What a nanobody needs to hold a phenylalanine loop on (R)-specific enoyl-CoA hydratase

A phenylalanine on a surface loop is the landmark of this site. It belongs to the target, (R)-specific enoyl-CoA hydratase, and its neighbors in the loop are an alanine on one side and a glutamate and an arginine on the other. A second stretch, with a lysine, a leucine and a proline, completes the surface a binder can use. The binder here is a nanobody, and both chains are numbered sequentially from their first residue.

Target sequence: MSAQSLEVGQKARLSKRFGAAEVAAFAALSEDFNPLHLDPAFAATTAFERPIVHGMLLASLFSGLLGQQLPGKGSIYLGQSLSFKLPVFVGDEVTAEVEVTALREDKPIATLTTRIFTQGGALAVTGEAVVKLP

Starting nanobody sequence: EVQLVESGGGLVQTGDSLRLSCAASGSPISNYINAWFRQAPGKQRELVARVGIGGKLKYADFAKVRFTISRDTAKQTVYLQMSSLRPEDTAVYYCAVFALDIDYWGQGTQVTVSS

Co-folded model of the target and the binder:
Amino acid sequence: MSAQSLEVGQKARLSKRFGAAEVAAFAALSEDFNPLHLDPAFAATTAFERPIVHGMLLASLFSGLLGQQLPGKGSIYLGQSLSFKLPVFVGDEVTAEVEVTALREDKPIATLTTRIFTQGGALAVTGEAVVKLP
Amino acid sequence: EVQLVESGGGLVQTGDSLRLSCAASGSPISNYINAWFRQAPGKQRELVARVGIGGKLKYADFAKVRFTISRDTAKQTVYLQMSSLRPEDTAVYYCAVFALDIDYWGQGTQVTVSS
Repeated sequence: MSAQSLEVGQKARLSKRFGAAEVAAFAALSEDFNPLHLDPAFAATTAFERPIVHGMLLASLFSGLLGQQLPGKGSIYLGQSLSFKLPVFVGDEVTAEVEVTALREDKPIATLTTRIFTQGGALAVTGEAVVKLP
Repeated sequence: EVQLVESGGGLVQTGDSLRLSCAASGSPISNYINAWFRQAPGKQRELVARVGIGGKLKYADFAKVRFTISRDTAKQTVYLQMSSLRPEDTAVYYCAVFALDIDYWGQGTQVTVSS
């Protein structure tokens, strides 16, 4: 167990704004230079109309939550499922949330629901993480 | 989740006008791209018109002059105003909303244009 006792239903949240600089940095790191994320003129031709944040950049906030807050330091990421429901526009603020949904008694393993909400509160990303506790 | 019900189809004559309505329930349609598609017998389903998430309109080439898409987000309704109808406009018209991995479709409404 981490320094705090874990309980089913326990949550942690983090809010962040991804601007053009953050998206460009992620493109460089990930090699994902899709103009949908980077080129306003290209995005204007699409139904999104403006550049959207990489889905995997949004999901990276779960790594921060799990590694820093819940379960926290020393946690080992074992698995992650993801579904991308709504676009997040470059410049918008999102809220990421993790929630403990199961704790194994036989191994130090927790399952958490992982979600990203748009600035307006709509569900943009949903999924499930499996982590090993420190 | 969104449920969609189209209405306003029917049999009309060449040159007539017709307004299709799409009533939505569930999640607000403003979270999605809203569109009308059509499918004539033996053909692939094709876009007629769409409203982007920010409200921008886009039309297929055949629809640019004669058709108008609109939506009323307060009433959760999407409309397709069709004018100067032709026999080649005969099709089942579908309302749809979609975003990334999810799309929701209505059952369709038949439009038949006689000469």

The landmark is F48, flanked by A47, E49 and R50; the second stretch is K85, L86 and P87. In the starting model, the nanobody's I53 and L100 both rest against F48. I33 and R50 of the nanobody cover A47, Y32 leans on L86, and D101 forms a salt bridge with K85. All structures and all verdicts on binding here are computed, not measured. Each mutant below is compared with the baseline, the best design so far, which at first is the starting nanobody.

What happens if the nanobody takes the changes R50H and G52D together? R50 lies against A47, while G52 only grazes A47 and E49. The mutant is predicted to bind far worse, so the baseline stays. The model gives no reliable placement for the new side chains. One plausible reason is that D52 brings a negative charge close to the target's E49, which is also negative.

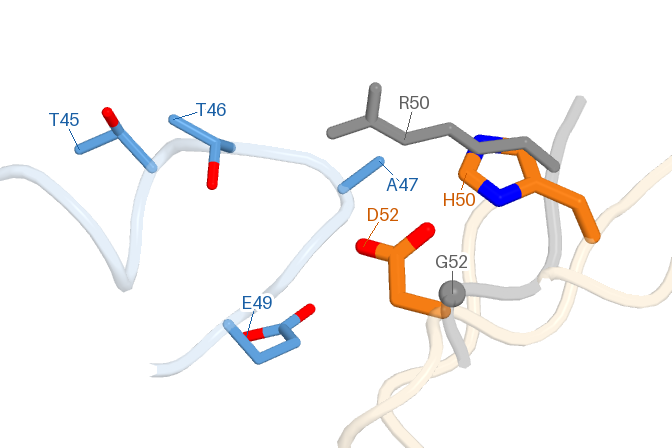
With old side chains in gray, new ones in orange and target residues in blue, G52D and R50H are shown near T45, T46, A47 and E49. These views use one predicted model apiece and draw its polar contacts as dashes; the text follows the consensus of the predictions, so the two can differ.

Can the third loop accept A99G with D101E? A99 touches L86. D101 pairs with K85 through its charge and with F84 backbone to backbone. This mutant ranks lower than the baseline, which is kept. Its pose is too uncertain to read contacts from. Glutamate keeps the negative charge, so lost charge is not an obvious explanation, and the cause stays open.

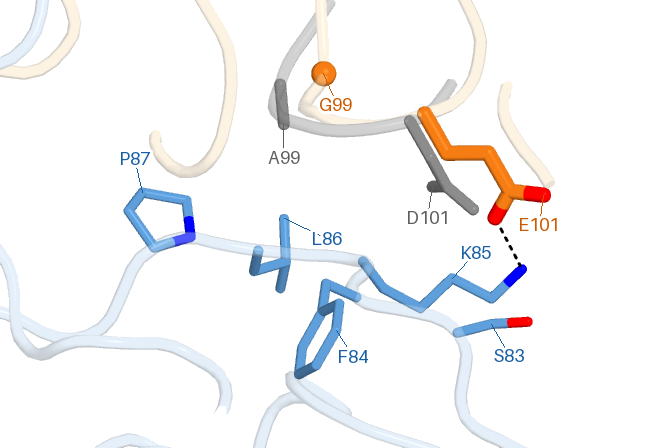
D101E and A99G are shown beside the target's S83, F84, K85, L86 and P87.

Now consider I33S plus G54D. I33 sits on A47, and the backbone of G54 hydrogen-bonds with E49. How does the pair fare? It is expected to hurt binding badly, and the baseline does not move. No trustworthy pose emerges, but serine offers A47 less hydrophobic surface than isoleucine, which may be part of the trouble.

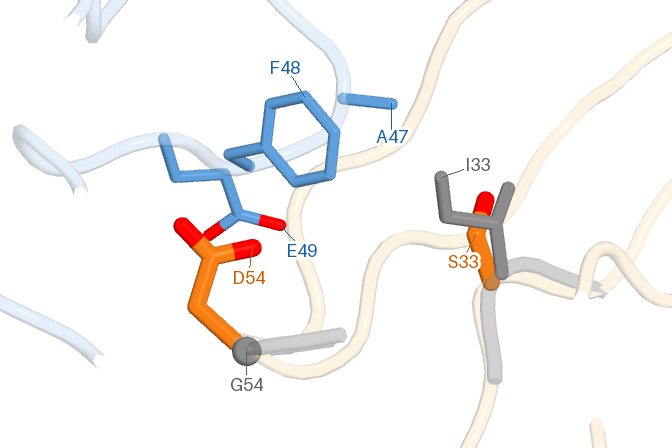
I33S and G54D, with the mutant laid onto the earlier design's pose, are shown near A47, F48 and E49.

Suppose A99G and D101E return, this time with G54A. The old residues touch L86 (A99), K85 and F84 (D101), and E49 (through the backbone of G54). Does the trio do any better? It underperforms the baseline in silico by a large margin and is dropped. Again the new contacts cannot be read. The added alanine brings no rescue, and nothing in the model says why.

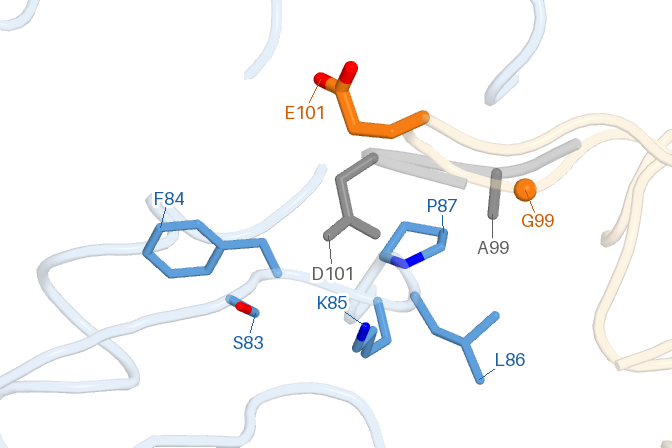
D101E and A99G, from the mutant that also carries G54A, are shown with S83, F84, K85, L86 and P87.

What if bulk is added in two loops at once, with G54L, G55F and L100Y? The backbone of G54 bonds with E49, and G55 just brushes that residue. L100 is the broadest contact of all: it touches F48, F84, K85, L86 and P87, and shares a backbone-to-backbone hydrogen bond with K85. The modelled interface deteriorates, and the baseline remains. With no dependable pose, the reason is a guess: tyrosine may be too large or too polar for the place leucine fills.

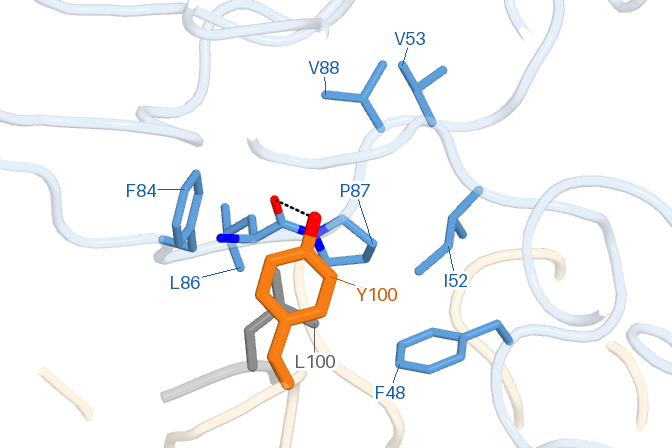
L100Y is shown among the target's F48, I52, V53, F84, L86, P87 and V88.

Take a single change, I53M. The isoleucine touches F48, P87 and F89. Would methionine serve there? The mutant is predicted to bind far better, and it becomes the baseline. M53 keeps all three hydrophobic neighbors, while its backbone now hydrogen-bonds with the backbone of A47 and also with E49. D101 gains contact with K85, though N31 and A99 lose theirs with L86. Methionine's longer, more flexible side chain probably suits this hydrophobic patch.

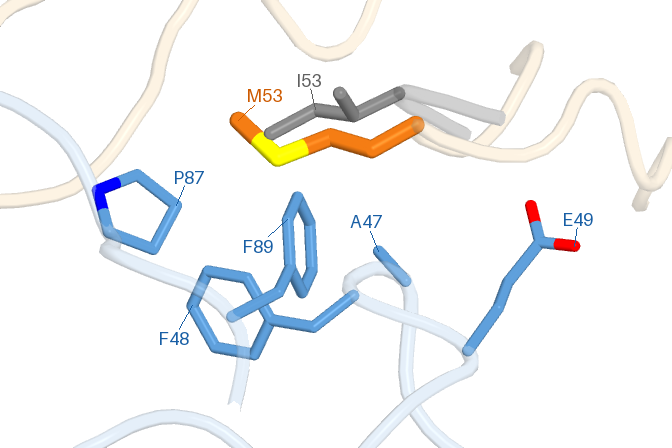
I53M is shown with A47, F48, E49, P87 and F89 of the target.

With M53 in place, what do G52E and L100V do? G52 lies lightly near A47 and E49; L100 still spans F48, F84, K85, L86 and P87 and bonds with the backbone of K85. This mutant ranks far lower, so M53 alone carries on. The pose is unreliable. Valine's smaller side chain probably covers less of that hydrophobic surface, but E52 changes at the same time and the two effects cannot be separated.

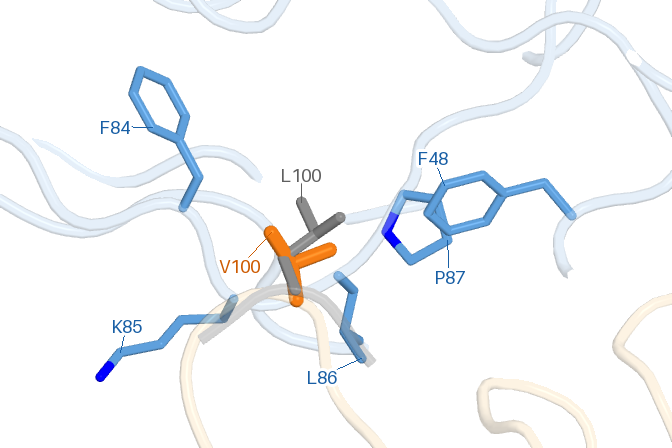
L100V is shown against F48, F84, K85, L86 and P87.

Next come G54F and I102E. G54 offers E49 only its backbone bond, and I102 rests on K85. Is the exchange worthwhile? The mutant outperforms the baseline in silico and replaces it. F54 keeps the backbone bond and adds contact with E49, R50 and F89, whereas E102 finds no lasting partner. The side chain of K56 now bonds with the backbone of A44. On the other side of the ledger, M53 leaves P87 and D101 loses its backbone bond with F84. The new aromatic contact with F89 is a likely benefit, though the pair was changed together.

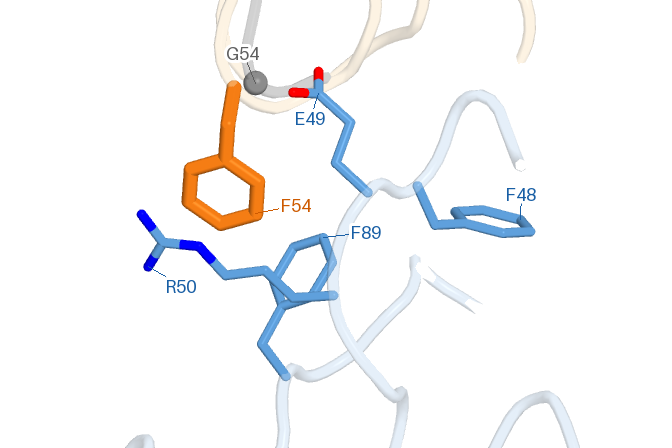
G54F is shown near the target's F48, E49, R50 and F89.

How much depends on that phenylalanine? The change F54P tests it alone, replacing a residue that touches E49, R50 and F89 and whose backbone bonds with E49. The modelled interface deteriorates sharply, and F54 stays. No clear pose is available, but proline is smaller and has no aromatic ring to offer F89, which fits the loss.

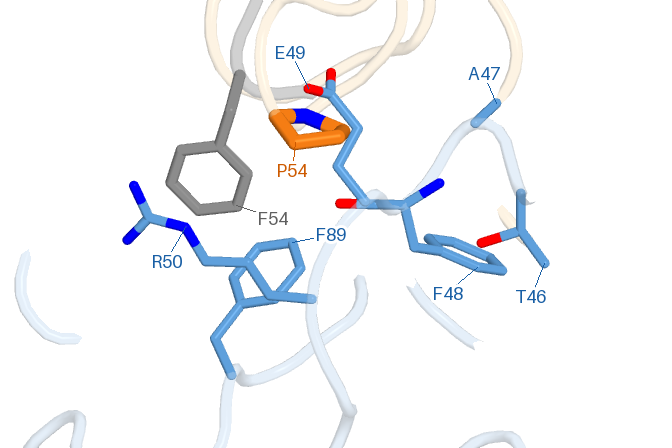
F54P, with the mutant laid onto the earlier design's pose, is shown near T46, A47, F48, E49, R50 and F89.

Three changes now arrive together: R50Y, A99G and D101N. R50 covers A47, A99 lightly meets K85 and L86, and D101 contacts K85 and forms a salt bridge with it. What is the net effect? The mutant ranks higher and becomes the new baseline. Y50 still covers A47, and G99 touches about what A99 did. N101 gives up the salt bridge but hydrogen-bonds with S83 and regains the backbone bond with F84. M53 meets P87 again, and the side chain of K56 also bonds with the backbone of T45. A neutral, polar side chain seems a reasonable partner for S83, but none of the three changes can claim the gain.

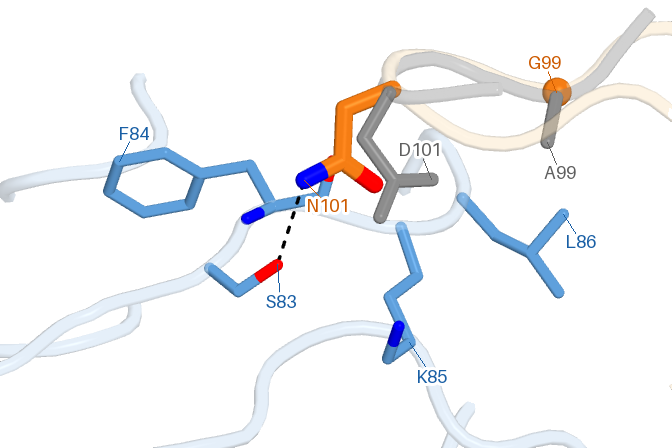
D101N and A99G are shown beside S83, F84, K85 and L86.

Is tyrosine special at position 50, or will Y50W do as well? Y50 rests on A47. The mutant is predicted to bind about equally well, so the baseline is left as it is. W50 also rests on A47, while the side chain of K56 loses its bonds with the backbones of A44 and T45. Both residues are large and aromatic, which may be why they rank alike.

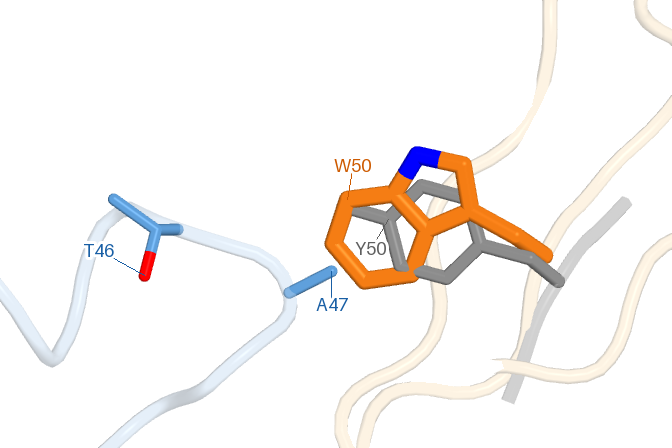
Y50W is shown with T46 and A47 of the target.

What about a larger hydrophobic residue in the first loop, I33F? The isoleucine lies against A47. This change is expected to hurt binding greatly, and I33 is retained. Yet F33 touches both A47 and F48, so the contacts alone do not explain the drop. Phenylalanine's extra bulk may cost something the contacts do not show.

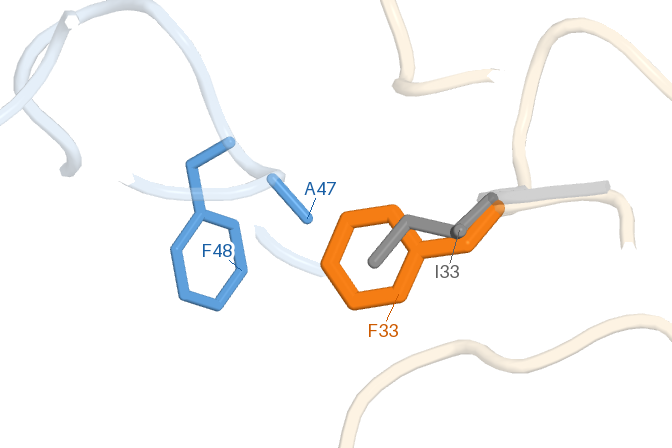
I33F is shown near A47 and F48.

Should position 101 be charged again? N101E replaces an asparagine that bonds with S83 and, through its backbone, with F84. The modelled interface neither improves nor deteriorates noticeably, and N101 stays. E101 keeps the F84 bond, loses S83, and gains contact and a salt bridge with K85. One polar interaction has apparently been traded for another of similar worth.

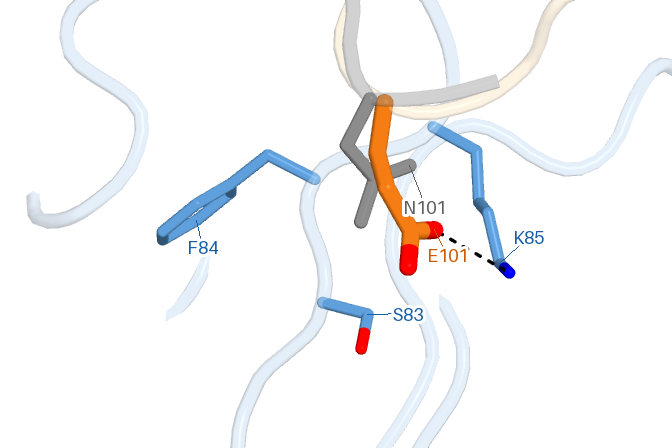
N101E is shown beside S83, F84 and K85.

Two neighbors change next: Y32M and I33T. Y32 touches L86, and I33 touches A47. Can the loop absorb both? The mutant is predicted to bind far worse and is set aside. M32 stays on L86, but T33 holds no steady contact. N31 gains L86 and a side-chain bond with the backbone of P87, and P28 reaches A122. Meanwhile Y50 leaves A47, and M53 loses its backbone bonds with A47 and E49. Threonine is smaller and more polar than isoleucine, a likely handicap beside A47.

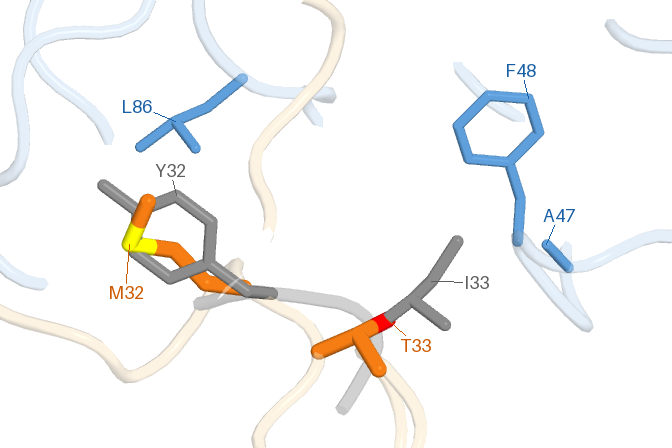
Y32M and I33T are shown with the target's A47, F48 and L86.

What follows from N31G, F54H and N101R together? N31 only skims L86 and A122; F54 touches E49, R50 and F89 and bonds with E49 through its backbone; N101 bonds with S83 and F84. The trio underperforms by a wide margin, and the baseline holds. H54 keeps F54's contacts and adds a hydrogen bond with R50, and G31 makes only light contact with L86 and P87. R101 loses both of the bonds N101 had, and I33, Y50 and M53 all loosen their hold on A47. R101 may also suffer from adding positive charge near K85.

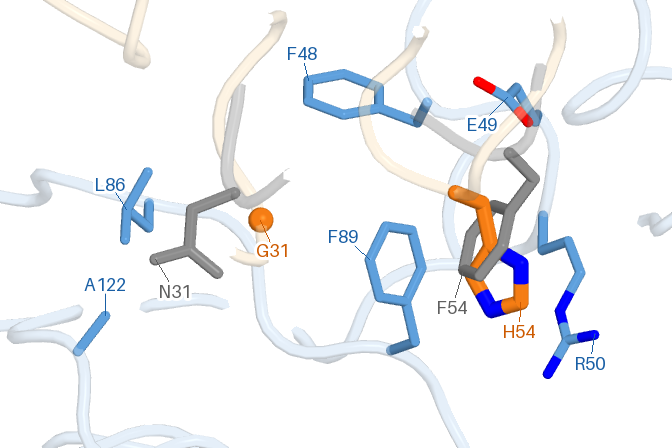
F54H and N31G are shown near F48, E49, R50, L86, F89 and A122.

Could two other hydrophobic side chains take over, through F54L and L100M? F54 touches E49, R50 and F89, and L100 covers F48, F84, K85, L86 and P87. The mutant ranks lower, so neither change is kept. Oddly, L54 and M100 preserve all those contacts and the backbone bonds, and M100 even reaches I52. The contacts do not account for the result, though leucine does lack phenylalanine's aromatic ring.

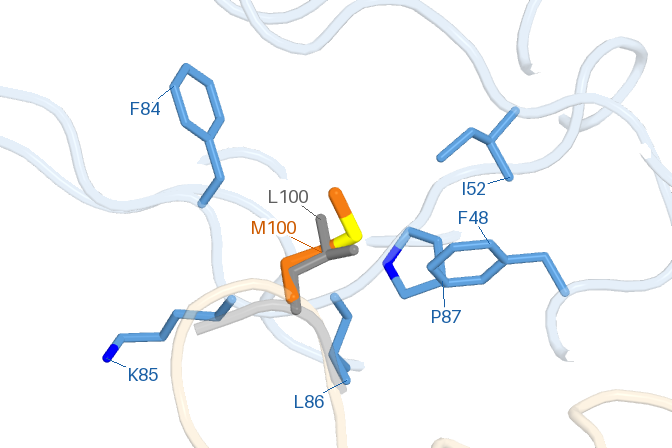
L100M is shown among F48, I52, F84, K85, L86 and P87.

Finally, does the length of the acid at position 102 matter? E102D shortens a side chain that now rests against K85. The prediction is a tie, and E102 remains. D102 forms a salt bridge with K85. Since both residues are negative, either probably suits the lysine.

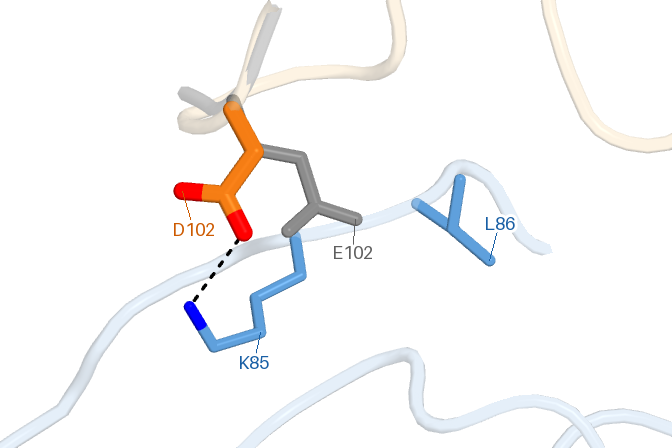
E102D is shown next to K85 and L86 of the target.

The best design overall is therefore the baseline that carries Y50, M53, F54, G99, N101 and E102. It is predicted to bind far better than the starting nanobody, and its modelled interface is a confident one.

Final nanobody sequence: EVQLVESGGGLVQTGDSLRLSCAASGSPISNYINAWFRQAPGKQRELVAYVGMFGKLKYADFAKVRFTISRDTAKQTVYLQMSSLRPEDTAVYYCAVFGLNEDYWGQGTQVTVSS

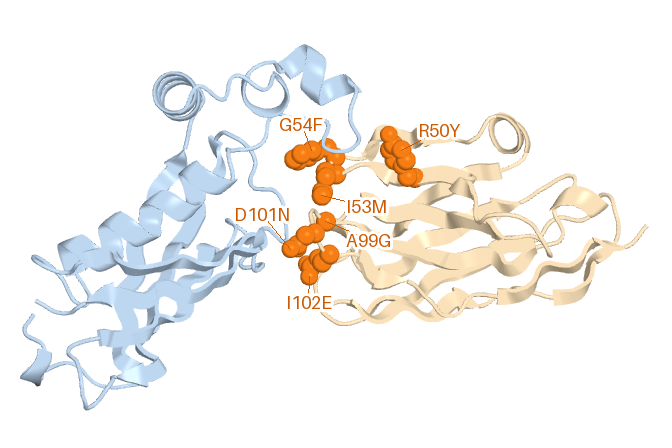
The whole final complex has the target in pale blue and the nanobody in pale orange, with side chains that differ from the start as orange spheres.

What does this target want from a binder? The predictions favor a hydrophobic core around F48, built from M53 and L100. Methionine at 53 has the clearest support, because it was changed alone. At 100, leucine is the safest choice: tyrosine, valine and methionine all appeared in losing mutants, though always with other changes.

Beside A47, keep isoleucine at 33; phenylalanine alone was costly, and serine and threonine lost in company. A large aromatic at 50 works, with tyrosine and tryptophan about equal. At 54, phenylalanine is favored near F89 and R50. Proline alone was poor there, while leucine and histidine lost in combinations.

Near K85, either acid serves at 102, and asparagine or glutamate at 101. Arginine at 101 is best avoided, although it was never tested alone. Near E49, be wary of acids at 52 and 54, with the same caution. Glycine at 99 appeared in both losing and winning mutants, so its own effect remains open.